# An antibody Fv against a bacterial DUF721 protein

The target is a bacterial protein containing a DUF721 domain. Its site is a helical face, where charged residues surround a small hydrophobic patch, together with neighbouring loops that present glycines and arginines.

Target sequence: MPFFTVKKVMAQVLKEYNLADDVETCRIFSKWKEIVGERIAEHTNPVRVRERILYVEVDDPLWLAQMKYMKEEILLKIEGMVKGGVIRDIRFFLHHA

Starting antibody: VH: QVQLTESGPGLVAPSQSLSITCTVSGFSLTSYAVHWVRQPPGKGLEWLVVISGDGFTLYNSALKSRLSISKDNSKSQVFLKMNSLQTDDTAMYYCARGRLMDYWGQGTTLTVSS VL: DIELTQSPATLSVTPGDSVSLSCRASQSIDDTLHWYQQKSHESPRLLIKYADDLESGIPSRFSGSGSGTDFTLSINSVETEDFGMYFCQQQYEPPYTFGGGTKLEIK

A model of the two together, with the target as the first chain:
């Protein structure tokens, strides 16, 4: 098989994989309340996924501190609702105006 | 110190049910998930089920019709029930803590034999 | 279900040798591949998470690599306490399957 043909096939696979990740990312955002529950969803907002890290905005320093203890449980629920390769970590940060 | 201990009946006849208990210490069941994994004698590991801190569960689909997981947070106990046992359910049964299974119990042996 | 194929089934070595153990997934699982060690008559022990992230307390002679479908666990200069079974596990999607294992034994 020519090297060019193999390289082209690999590029198409990577592009398709990235599109599949975008769909799964949208599912995480749309299902955020189901994943974390209504109380937590009122204080948090997922804003983006970059390099399989989910960035979540938090509106209160006390909630920010609490969210660190909940990270592993949130990841487990995400893995049950989407494929595990989409998200490997969550970073919580305080909302800034 | 984190510790998990499995306990069960040891020997069970075919077609009966398994009930095994994982008793934990050194952490709260409300903060950590617990998995069940089994290992037939001289063979590899098979993941069965997980229960999260808030009670969310995921089952191995091949066994879901026969498996049930529950827990009692106040007693620090996780329960695995498996129905319709066959001889190929003979294995060591482990519980393990956390999403990534960073601490394991010593295991409890189940033998299914007539 | 995602199948993990480990090779070789058995690897016989002398202490001090460097070895590599292979795990191949039936589909891409990105880096969601974890490695466990199980010594004789013991419970499994987490060695490496996410293909290459060494668990705290594990000796640095252990390392992992790979992404997609092909993964490798490497042990630089095997020590006598390293003999036993090694399992890979995927956590890409349930069921969170394990490989069949590689037995590392003394030659």
């Amino acid at each position: 098989m020519p090297f060019f043909t193999v390289k082209k096939v690999m590029a198409q696979v990577l592009k398709e994989y990235n599109l599949a990740d975008d769909v799964e990312t949208c599912r995480i955002f749309s299902k955020w309340k189901e994943i974390v529950g209504e109380r937590i969803a009122e204080h948090t907002n997922p804003v983006r996924v970059r390099e399989r890290i989910l960035y979540v905005e938090v509106d209160d320093p006390l909630w920010l501190a609490q969210m660190k203890y909940m990270k592993e449980e949130i990841l487990l629920k995400i893995e049950g609702m989407v494929k595990g390769g989409v998200i490997r970590d969550i970073r919580f940060f305080l909302h800034h105006a | 110190q984190v510790q998990l201990t499995e306990s069960g009946p040891g020997l069970v006849a075919p077609s009966q049910s398994l009930s095994i208990t994982c008793t934990v210490s050194g952490f709260s069941l409300t903060s950590y998930a617990v998995h069940w994994v089994r290992q037939p004698p001289g063979k590899g590991l098979e993941w069965l089920v997980v229960i999260s801190g808030d009670g969310f569960t995921l089952y191995n689909s091949a066994l879901k019709s026969r498996l049930s997981i529950s827990k009692d947070n106040s007693k620090s106990q996780v329960f695995l029930k498996m129905n319709s046992l066959q001889t190929d359910d003979t294995a060591m049964y482990y519980c393990a803590r956390g999403r990534l299974m960073d601490y394991w119990g010593q295991g409890t042996t189940l033998t299914v034999s007539s | 279900d995602i199948e993990l194929t480990q090779s070789p089934a058995t690897l016989s070595v002398t202490p001090g040798d460097s070895v590599s153990l292979s795990c191949r997934a039936s589909q891409s699982i990105d880096d969601t591949l974890h490695w466990y060690q199980q010594k004789s008559h013991e419970s499994p022990r987490l060695l490496i998470k996410y293909a290459d992230d060494l668990e705290s307390g594990i000796p640095s002679r252990f390392s992992g690599s790979g992404s997609g479908t092909d993964f490798t666990l490497s042990i630089n200069s095997v020590e006598t306490e390293d003999f036993g079974m090694y399992f890979c596990q995927q956590q890409y999607e349930p069921p969170y399957t394990f490989g069949g294992g590689t037995k590392l034994e003394i030659k």

Numbering runs sequentially along each chain. Antibody residues are marked heavy or light, and all others belong to the target. Every structure and effect on binding here is a model's plausible estimate, and none has been measured.

At the start, the heavy chain covers the helix. Its CDR-H2 loop meets Glu73, Leu76, Lys77 and Gly80, while heavy Arg99 in CDR-H3 pairs with Glu72 and Glu79. The light chain faces mainly the loops, around Arg52, Gly84, Gly85 and Arg88. Each round modifies the working design, the best so far, and is compared with it.

## Round 1: heavy L58I

Heavy L58I, in CDR-H2, is predicted to bind more tightly. The leucine rests against Gly80, whereas the isoleucine reaches Leu76 as well, and heavy Arg99 gains close contact with Glu72. Moving the branch nearer the backbone probably fits the same hydrophobic volume more snugly to the helix. This variant becomes the working design.

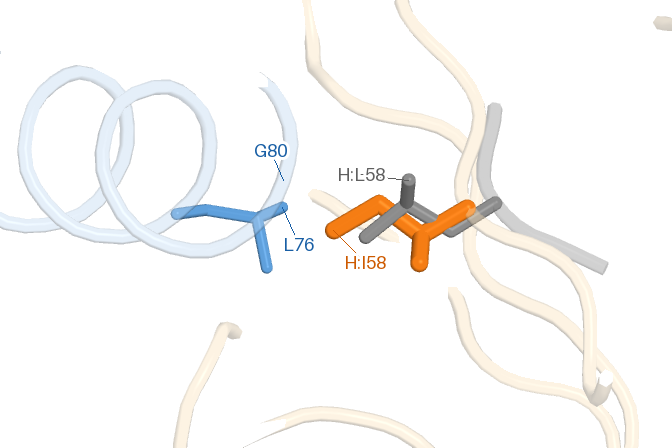
Heavy L58I beside Leu76 and Gly80, with the old side chain gray, the new one orange and target residues blue. The close-ups each come from a single predicted structure, whose polar contacts are dashed; the description keeps to bonds found in a majority of the models.

## Round 2: heavy G53S/I58L, light T32K

With heavy G53S/I58L and light T32K, predicted affinity decreases sharply. No reliable complex emerges, so the new contacts are unknown. In the working design, the backbone of heavy Gly53 hydrogen-bonds to Glu73, and light Thr32 in CDR-L1 grazes Arg52. A long lysine may be awkward there, but the variant also undoes the gain of round 1, and the effects cannot be separated.

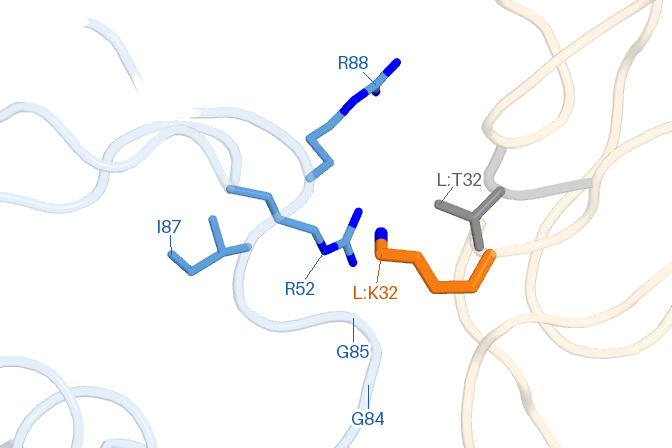
Light T32K with Arg52, Gly84, Gly85, Ile87 and Arg88.

## Round 3: light Y92D

Light Y92D, in CDR-L3, is computed to be strongly unfavorable. The tyrosine lies against Gly85 and shares a backbone hydrogen bond with it. Aspartate bonds to the Gly84 backbone instead and no longer covers Gly85. Heavy Arg99 draws closer to Glu79, but the contacts gained in round 1 disappear, as does the packing of light Asp30 against Arg52. Glycine leaves flat backbone exposed, which probably suits a ring far better than a small carboxylate.

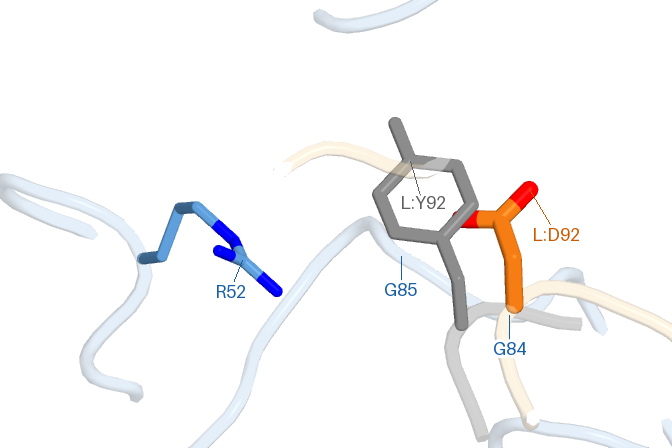
Light Y92D with Arg52, Gly84 and Gly85.

## Round 4: light T32D/Y92D

Light T32D/Y92D is predicted to be severely damaging. The model cannot place this antibody with confidence. An aspartate replacing light Thr32 might seem a natural partner for nearby Arg52, yet it does not compensate for losing the ring over Gly85.

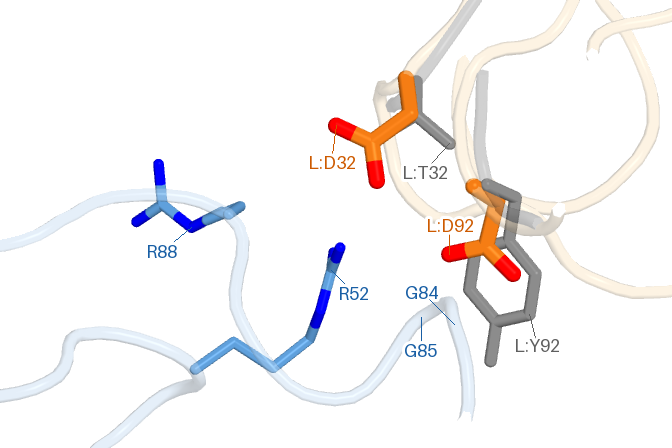
Light T32D/Y92D laid onto the earlier design's pose, with Arg52, Gly84, Gly85 and Arg88.

## Round 5: heavy S31A/R99K, light T32N

Predicted affinity decreases with heavy S31A/R99K and light T32N. Heavy position 31 and light position 32 remain marginal, near Glu73 and Arg52 respectively. The visible change is at heavy 99, where arginine lies along Glu72, Leu75 and Leu76 and forms salt bridges to both Glu72 and Glu79. Lysine gives up Leu76 and the Glu72 bridge. Its single amino group seems unable to span what the broad guanidinium group does.

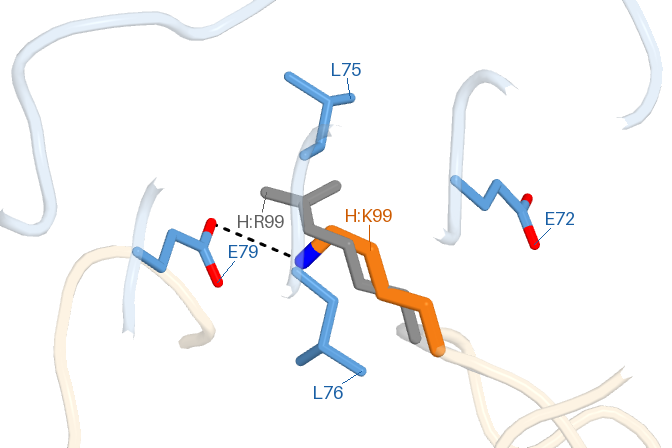
Heavy R99K with Glu72, Leu75, Leu76 and Glu79.

## Round 6: heavy V50M/R99V

The heavy V50M/R99V variant is predicted to bind much more weakly. Its orientation on the target is uncertain. Valine at heavy 99 has neither the charge nor the reach to pair with the glutamates, and methionine may crowd the spot where heavy Val50 meets Leu76. Either could contribute.

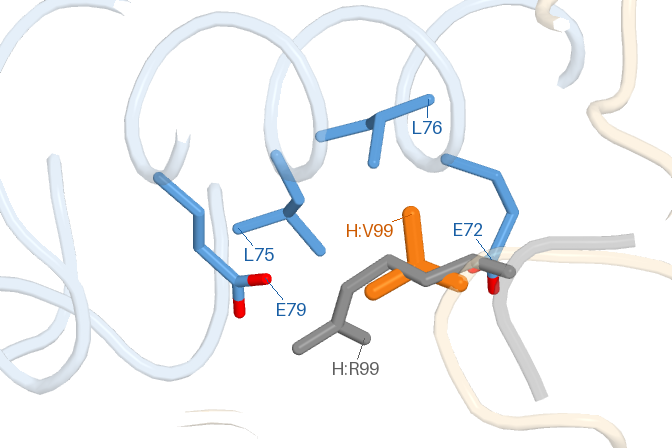
Heavy R99V with Glu72, Leu75, Leu76 and Glu79.

## Round 7: heavy S52Q

Heavy S52Q, in CDR-H2, is computed to be highly unfavorable. The serine only brushes Glu73 and Leu76, yet glutamine leaves no dependable model of the complex. Space is the likely constraint: a residue that contributes little directly may still need to be small so that its neighbours can reach the helix.

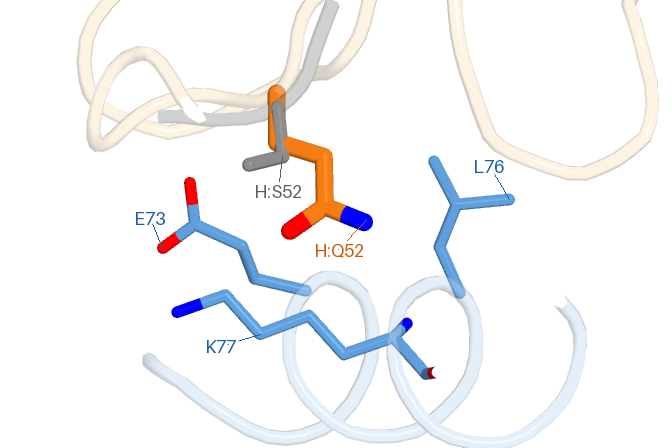
Heavy S52Q with Glu73, Leu76 and Lys77.

## Round 8: light Q91L/Y92V

Light Q91L/Y92V is predicted to bind more weakly. Light position 91 stays peripheral, with leucine skimming Gly84 as well as Glu79. Light Val92 bonds to the backbone of Gly84 instead of Gly85 and leaves Gly85 uncovered, as aspartate did. This suggests that hydrophobicity alone cannot replace the broad aromatic face.

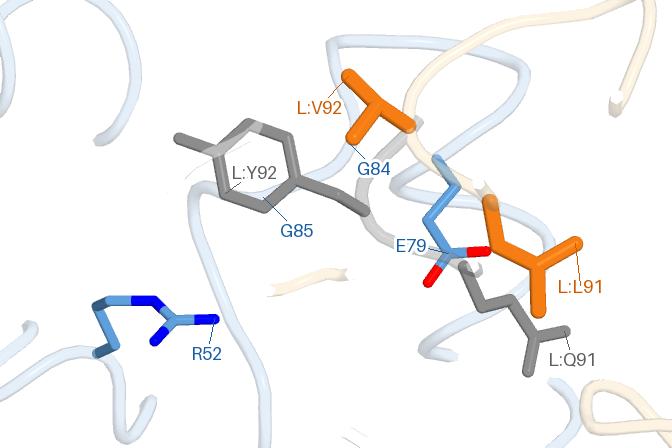
Light Q91L/Y92V with Arg52, Glu79, Gly84 and Gly85.

## Round 9: heavy Y32S/G53S

Predicted affinity increases with heavy Y32S/G53S. Heavy position 32, in CDR-H1, remains at the fringe of Glu73. Heavy Ser53 keeps the backbone hydrogen bond that glycine made to Glu73, adds another through its hydroxyl and nestles against the glutamate. Heavy Asp54 also ceases to sit close to that like charge.

A small neutral donor suits a carboxylate, although neither substitution is tested alone. Both are carried forward, and the result suggests that heavy G53S was not by itself the problem in round 2.

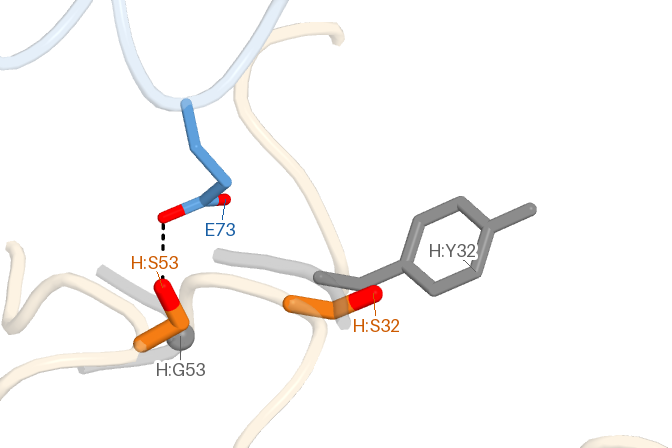
Heavy Y32S/G53S with Glu73.

## Round 10: light Y50L

Light Y50L, in CDR-L2, is predicted to be tolerated, with essentially no change. The tyrosine now has only a glancing contact with Glu72, and leucine makes no consistent contact. This ring appears to contribute little, and the working design stays as it is.

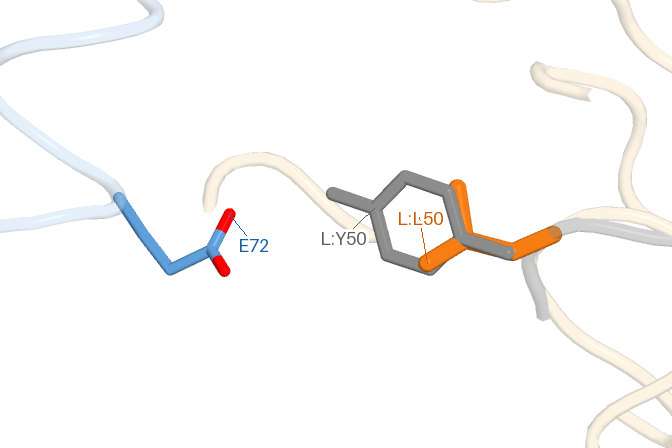
Light Y50L with Glu72.

## Round 11: heavy R99L, light D30Y/P94R

Heavy R99L with light D30Y/P94R is computed to be unfavorable. Heavy Leu99 still lies against Glu72, Leu75 and Leu76 and makes a backbone hydrogen bond to Glu72, but both salt bridges are gone. Light Tyr30 likewise forfeits the aspartate's bridge to Arg52, while light Arg94 gains a hydrogen bond to the Glu79 backbone.

The antibody shifts. Heavy Ser52 replaces heavy Ala33 as a hydrogen-bond partner of Glu73, and heavy Asp54 again approaches that like charge. The new bonds apparently do not repay the lost charge pairs.

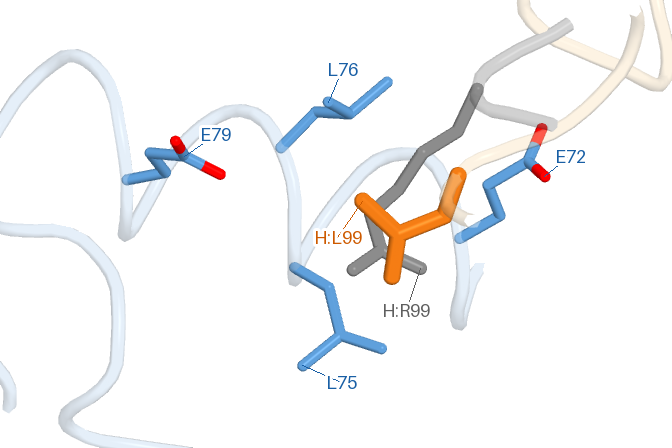
Heavy R99L with Glu72, Leu75, Leu76 and Glu79.

## Round 12: light T32S/D53E/Y92W

Light T32S/D53E/Y92W is predicted to be advantageous. Light Trp92 does what the tyrosine now does, lying against Arg52 and Gly85 and bonding to the Gly85 backbone. Light Ser32 comes just within reach of Arg52, and light position 53 stays off the target. The larger indole may cover the loops better, but the contacts do not explain the gain. All three substitutions enter the working design.

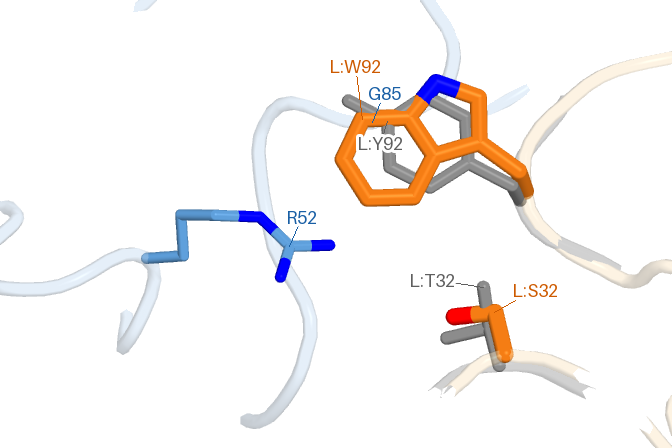
Light T32S/Y92W with Arg52 and Gly85.

## Round 13: heavy S31A/F56T/R99S

Heavy S31A/F56T/R99S brings a large decrease in predicted affinity. No convincing complex is found. Heavy Ser31 is marginal, but heavy Phe56 spreads across Lys77, Gly80 and Met81, and heavy Arg99 links the glutamates. Replacing both with short polar residues probably removes too much of the contact with the helix.

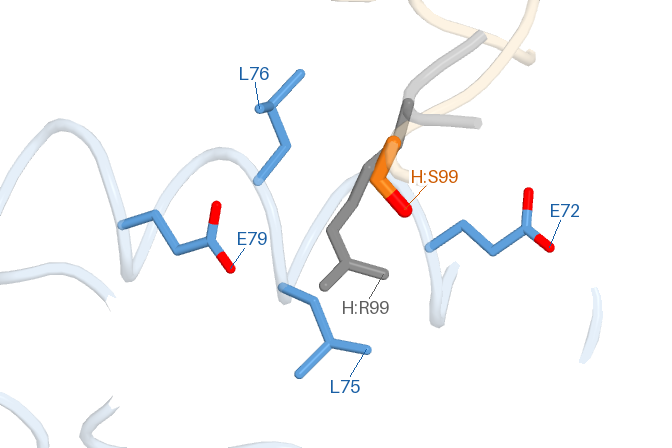
Heavy R99S with Glu72, Leu75, Leu76 and Glu79.

## Round 14: heavy S31W/A33S, light S32R

The combination of heavy S31W/A33S and light S32R is predicted to bind more weakly. Heavy Trp31 remains peripheral despite its size. Heavy Ser33 adds a side-chain hydrogen bond to Glu73, light Arg32 leans against Arg88, and light Tyr50 bonds to Glu72. However, heavy Asp54 and light Asp30 fit less closely against Lys77 and Arg52 respectively. That loosening, or the positive charge beside Arg88, may outweigh the added bonds.

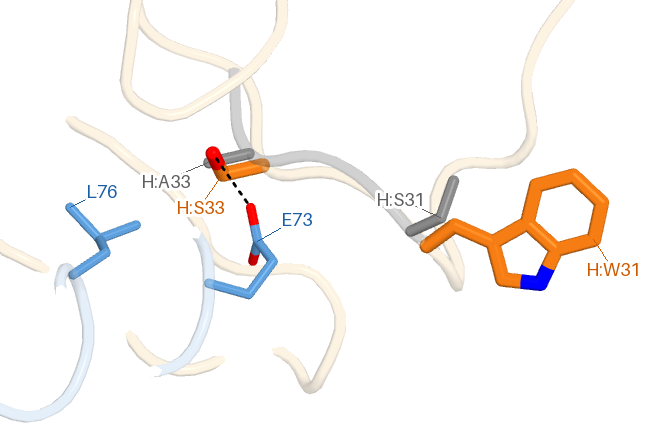
Heavy S31W/A33S with Glu73 and Leu76.

## Round 15: heavy L100I, light W92D

Heavy L100I with light W92D is predicted to be very damaging. The model settles on no trustworthy arrangement. Heavy Leu100, in CDR-H3, only skirts Glu72, whereas light Trp92 covers Arg52 and Gly85. Given round 3, losing the ring is the likelier cause.

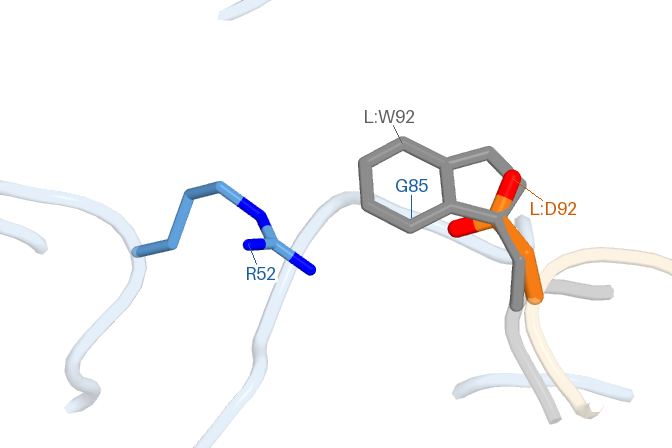
Light W92D laid onto the earlier design's pose, with Arg52 and Gly85.

## Round 16: heavy D54N, light P94F/Y96F

Predicted affinity decreases steeply with heavy D54N and light P94F/Y96F. Heavy Asn54 abandons the aspartate's salt bridge to Lys77 and turns to Glu73. In CDR-L3, light Phe94 extends the proline's contact with Glu79 to Gly80, but light Phe96 loses the tyrosine's hydrogen bond to Glu79 and its contact with Leu76.

The antibody moves, with the heavy Ala33 backbone switching from Glu73 to Glu72 and heavy Val50 leaving Leu76. The two lost polar links may have held it in register along the helix.

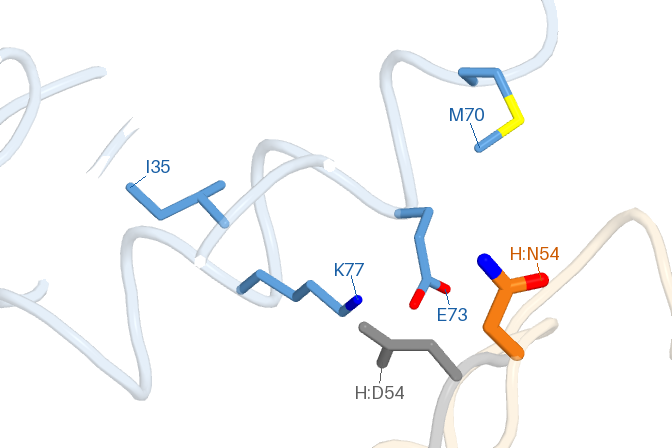
Heavy D54N with Ile35, Met70, Glu73 and Lys77.

## Round 17: heavy R99K, light Y96F

Heavy R99K with light Y96F is computed to be strongly unfavorable. Heavy Lys99 retains only Leu75 and the salt bridge to Glu79. Light Phe96 still meets Leu76 but has no hydroxyl for Glu79, and light Glu93 slips off Gly84. Although each substitution looks conservative, together they weaken the links to both glutamates, which probably explains the size of the loss.

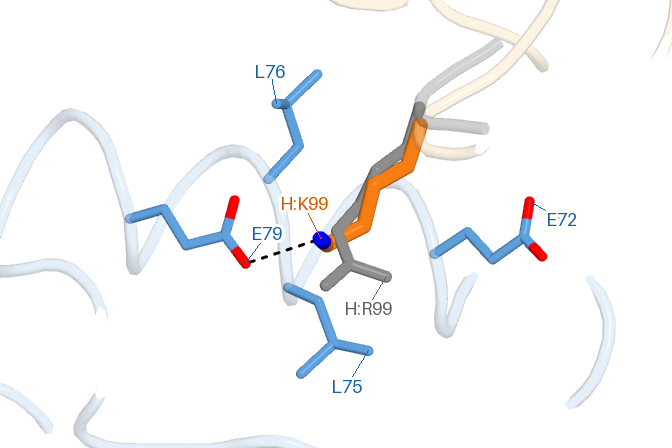
Heavy R99K with Glu72, Leu75, Leu76 and Glu79.

## Round 18: light W92D

Light W92D alone is predicted to bind far more weakly. Without the indole over Arg52 and Gly85, no credible complex is obtained. This substitution is therefore enough to account for round 15, and it supports the inference that these loops favor an aromatic surface over another acid.

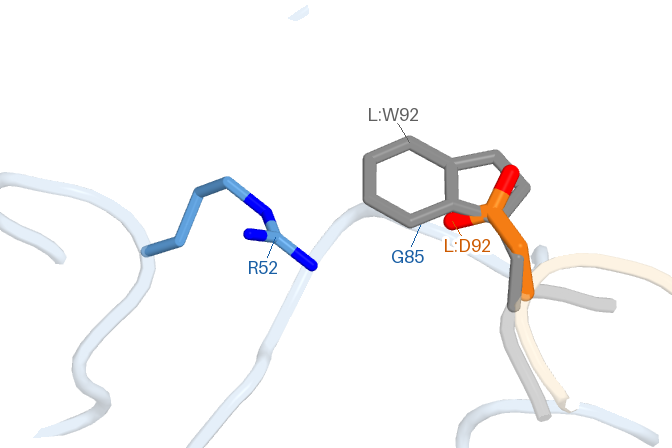
Light W92D laid onto the earlier design's pose, with Arg52 and Gly85.

## The resulting design

The best design is that of round 12, carrying heavy Y32S/G53S/L58I and light T32S/D53E/Y92W. It is predicted to bind much more tightly than the starting antibody, through a confidently modelled interface.

Final sequence: VH: QVQLTESGPGLVAPSQSLSITCTVSGFSLTSSAVHWVRQPPGKGLEWLVVISSDGFTIYNSALKSRLSISKDNSKSQVFLKMNSLQTDDTAMYYCARGRLMDYWGQGTTLTVSS VL: DIELTQSPATLSVTPGDSVSLSCRASQSIDDSLHWYQQKSHESPRLLIKYADELESGIPSRFSGSGSGTDFTLSINSVETEDFGMYFCQQQWEPPYTFGGGTKLEIK

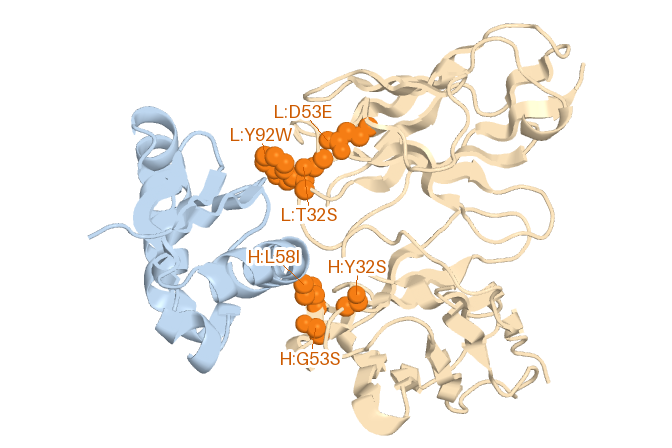
The whole final complex, with the target pale blue, the antibody pale orange and the side chains that differ from the start as orange spheres.

## What the target wants

Along the helix, the predictions favor arginine at heavy 99, bridging Glu72 and Glu79 while lying across Leu75 and Leu76. They also favor tyrosine at light 96 to bond with Glu79, a small hydroxyl at heavy 53 for Glu73, and an acid at heavy 54 for Lys77. Heavy Val50, Phe56 and Ile58 supply hydrophobic cover from Leu76 to Met81. Of these preferences, only isoleucine at heavy 58 rests on a single substitution.

At the loops, the predictions favor a large aromatic residue at light 92 over Arg52 and Gly85, with light Asp30 and Asp31 supplying negative charge for the arginines. Light 50 is more permissive and accepts leucine.

The clearest things to avoid are aspartate at light 92 and a larger side chain such as glutamine at heavy 52. Every variant that replaces heavy Arg99, even with lysine, is also predicted to bind more weakly, though always in company with other substitutions. Added hydrogen bonds appear worthwhile only when the existing charge pairs and close fit survive.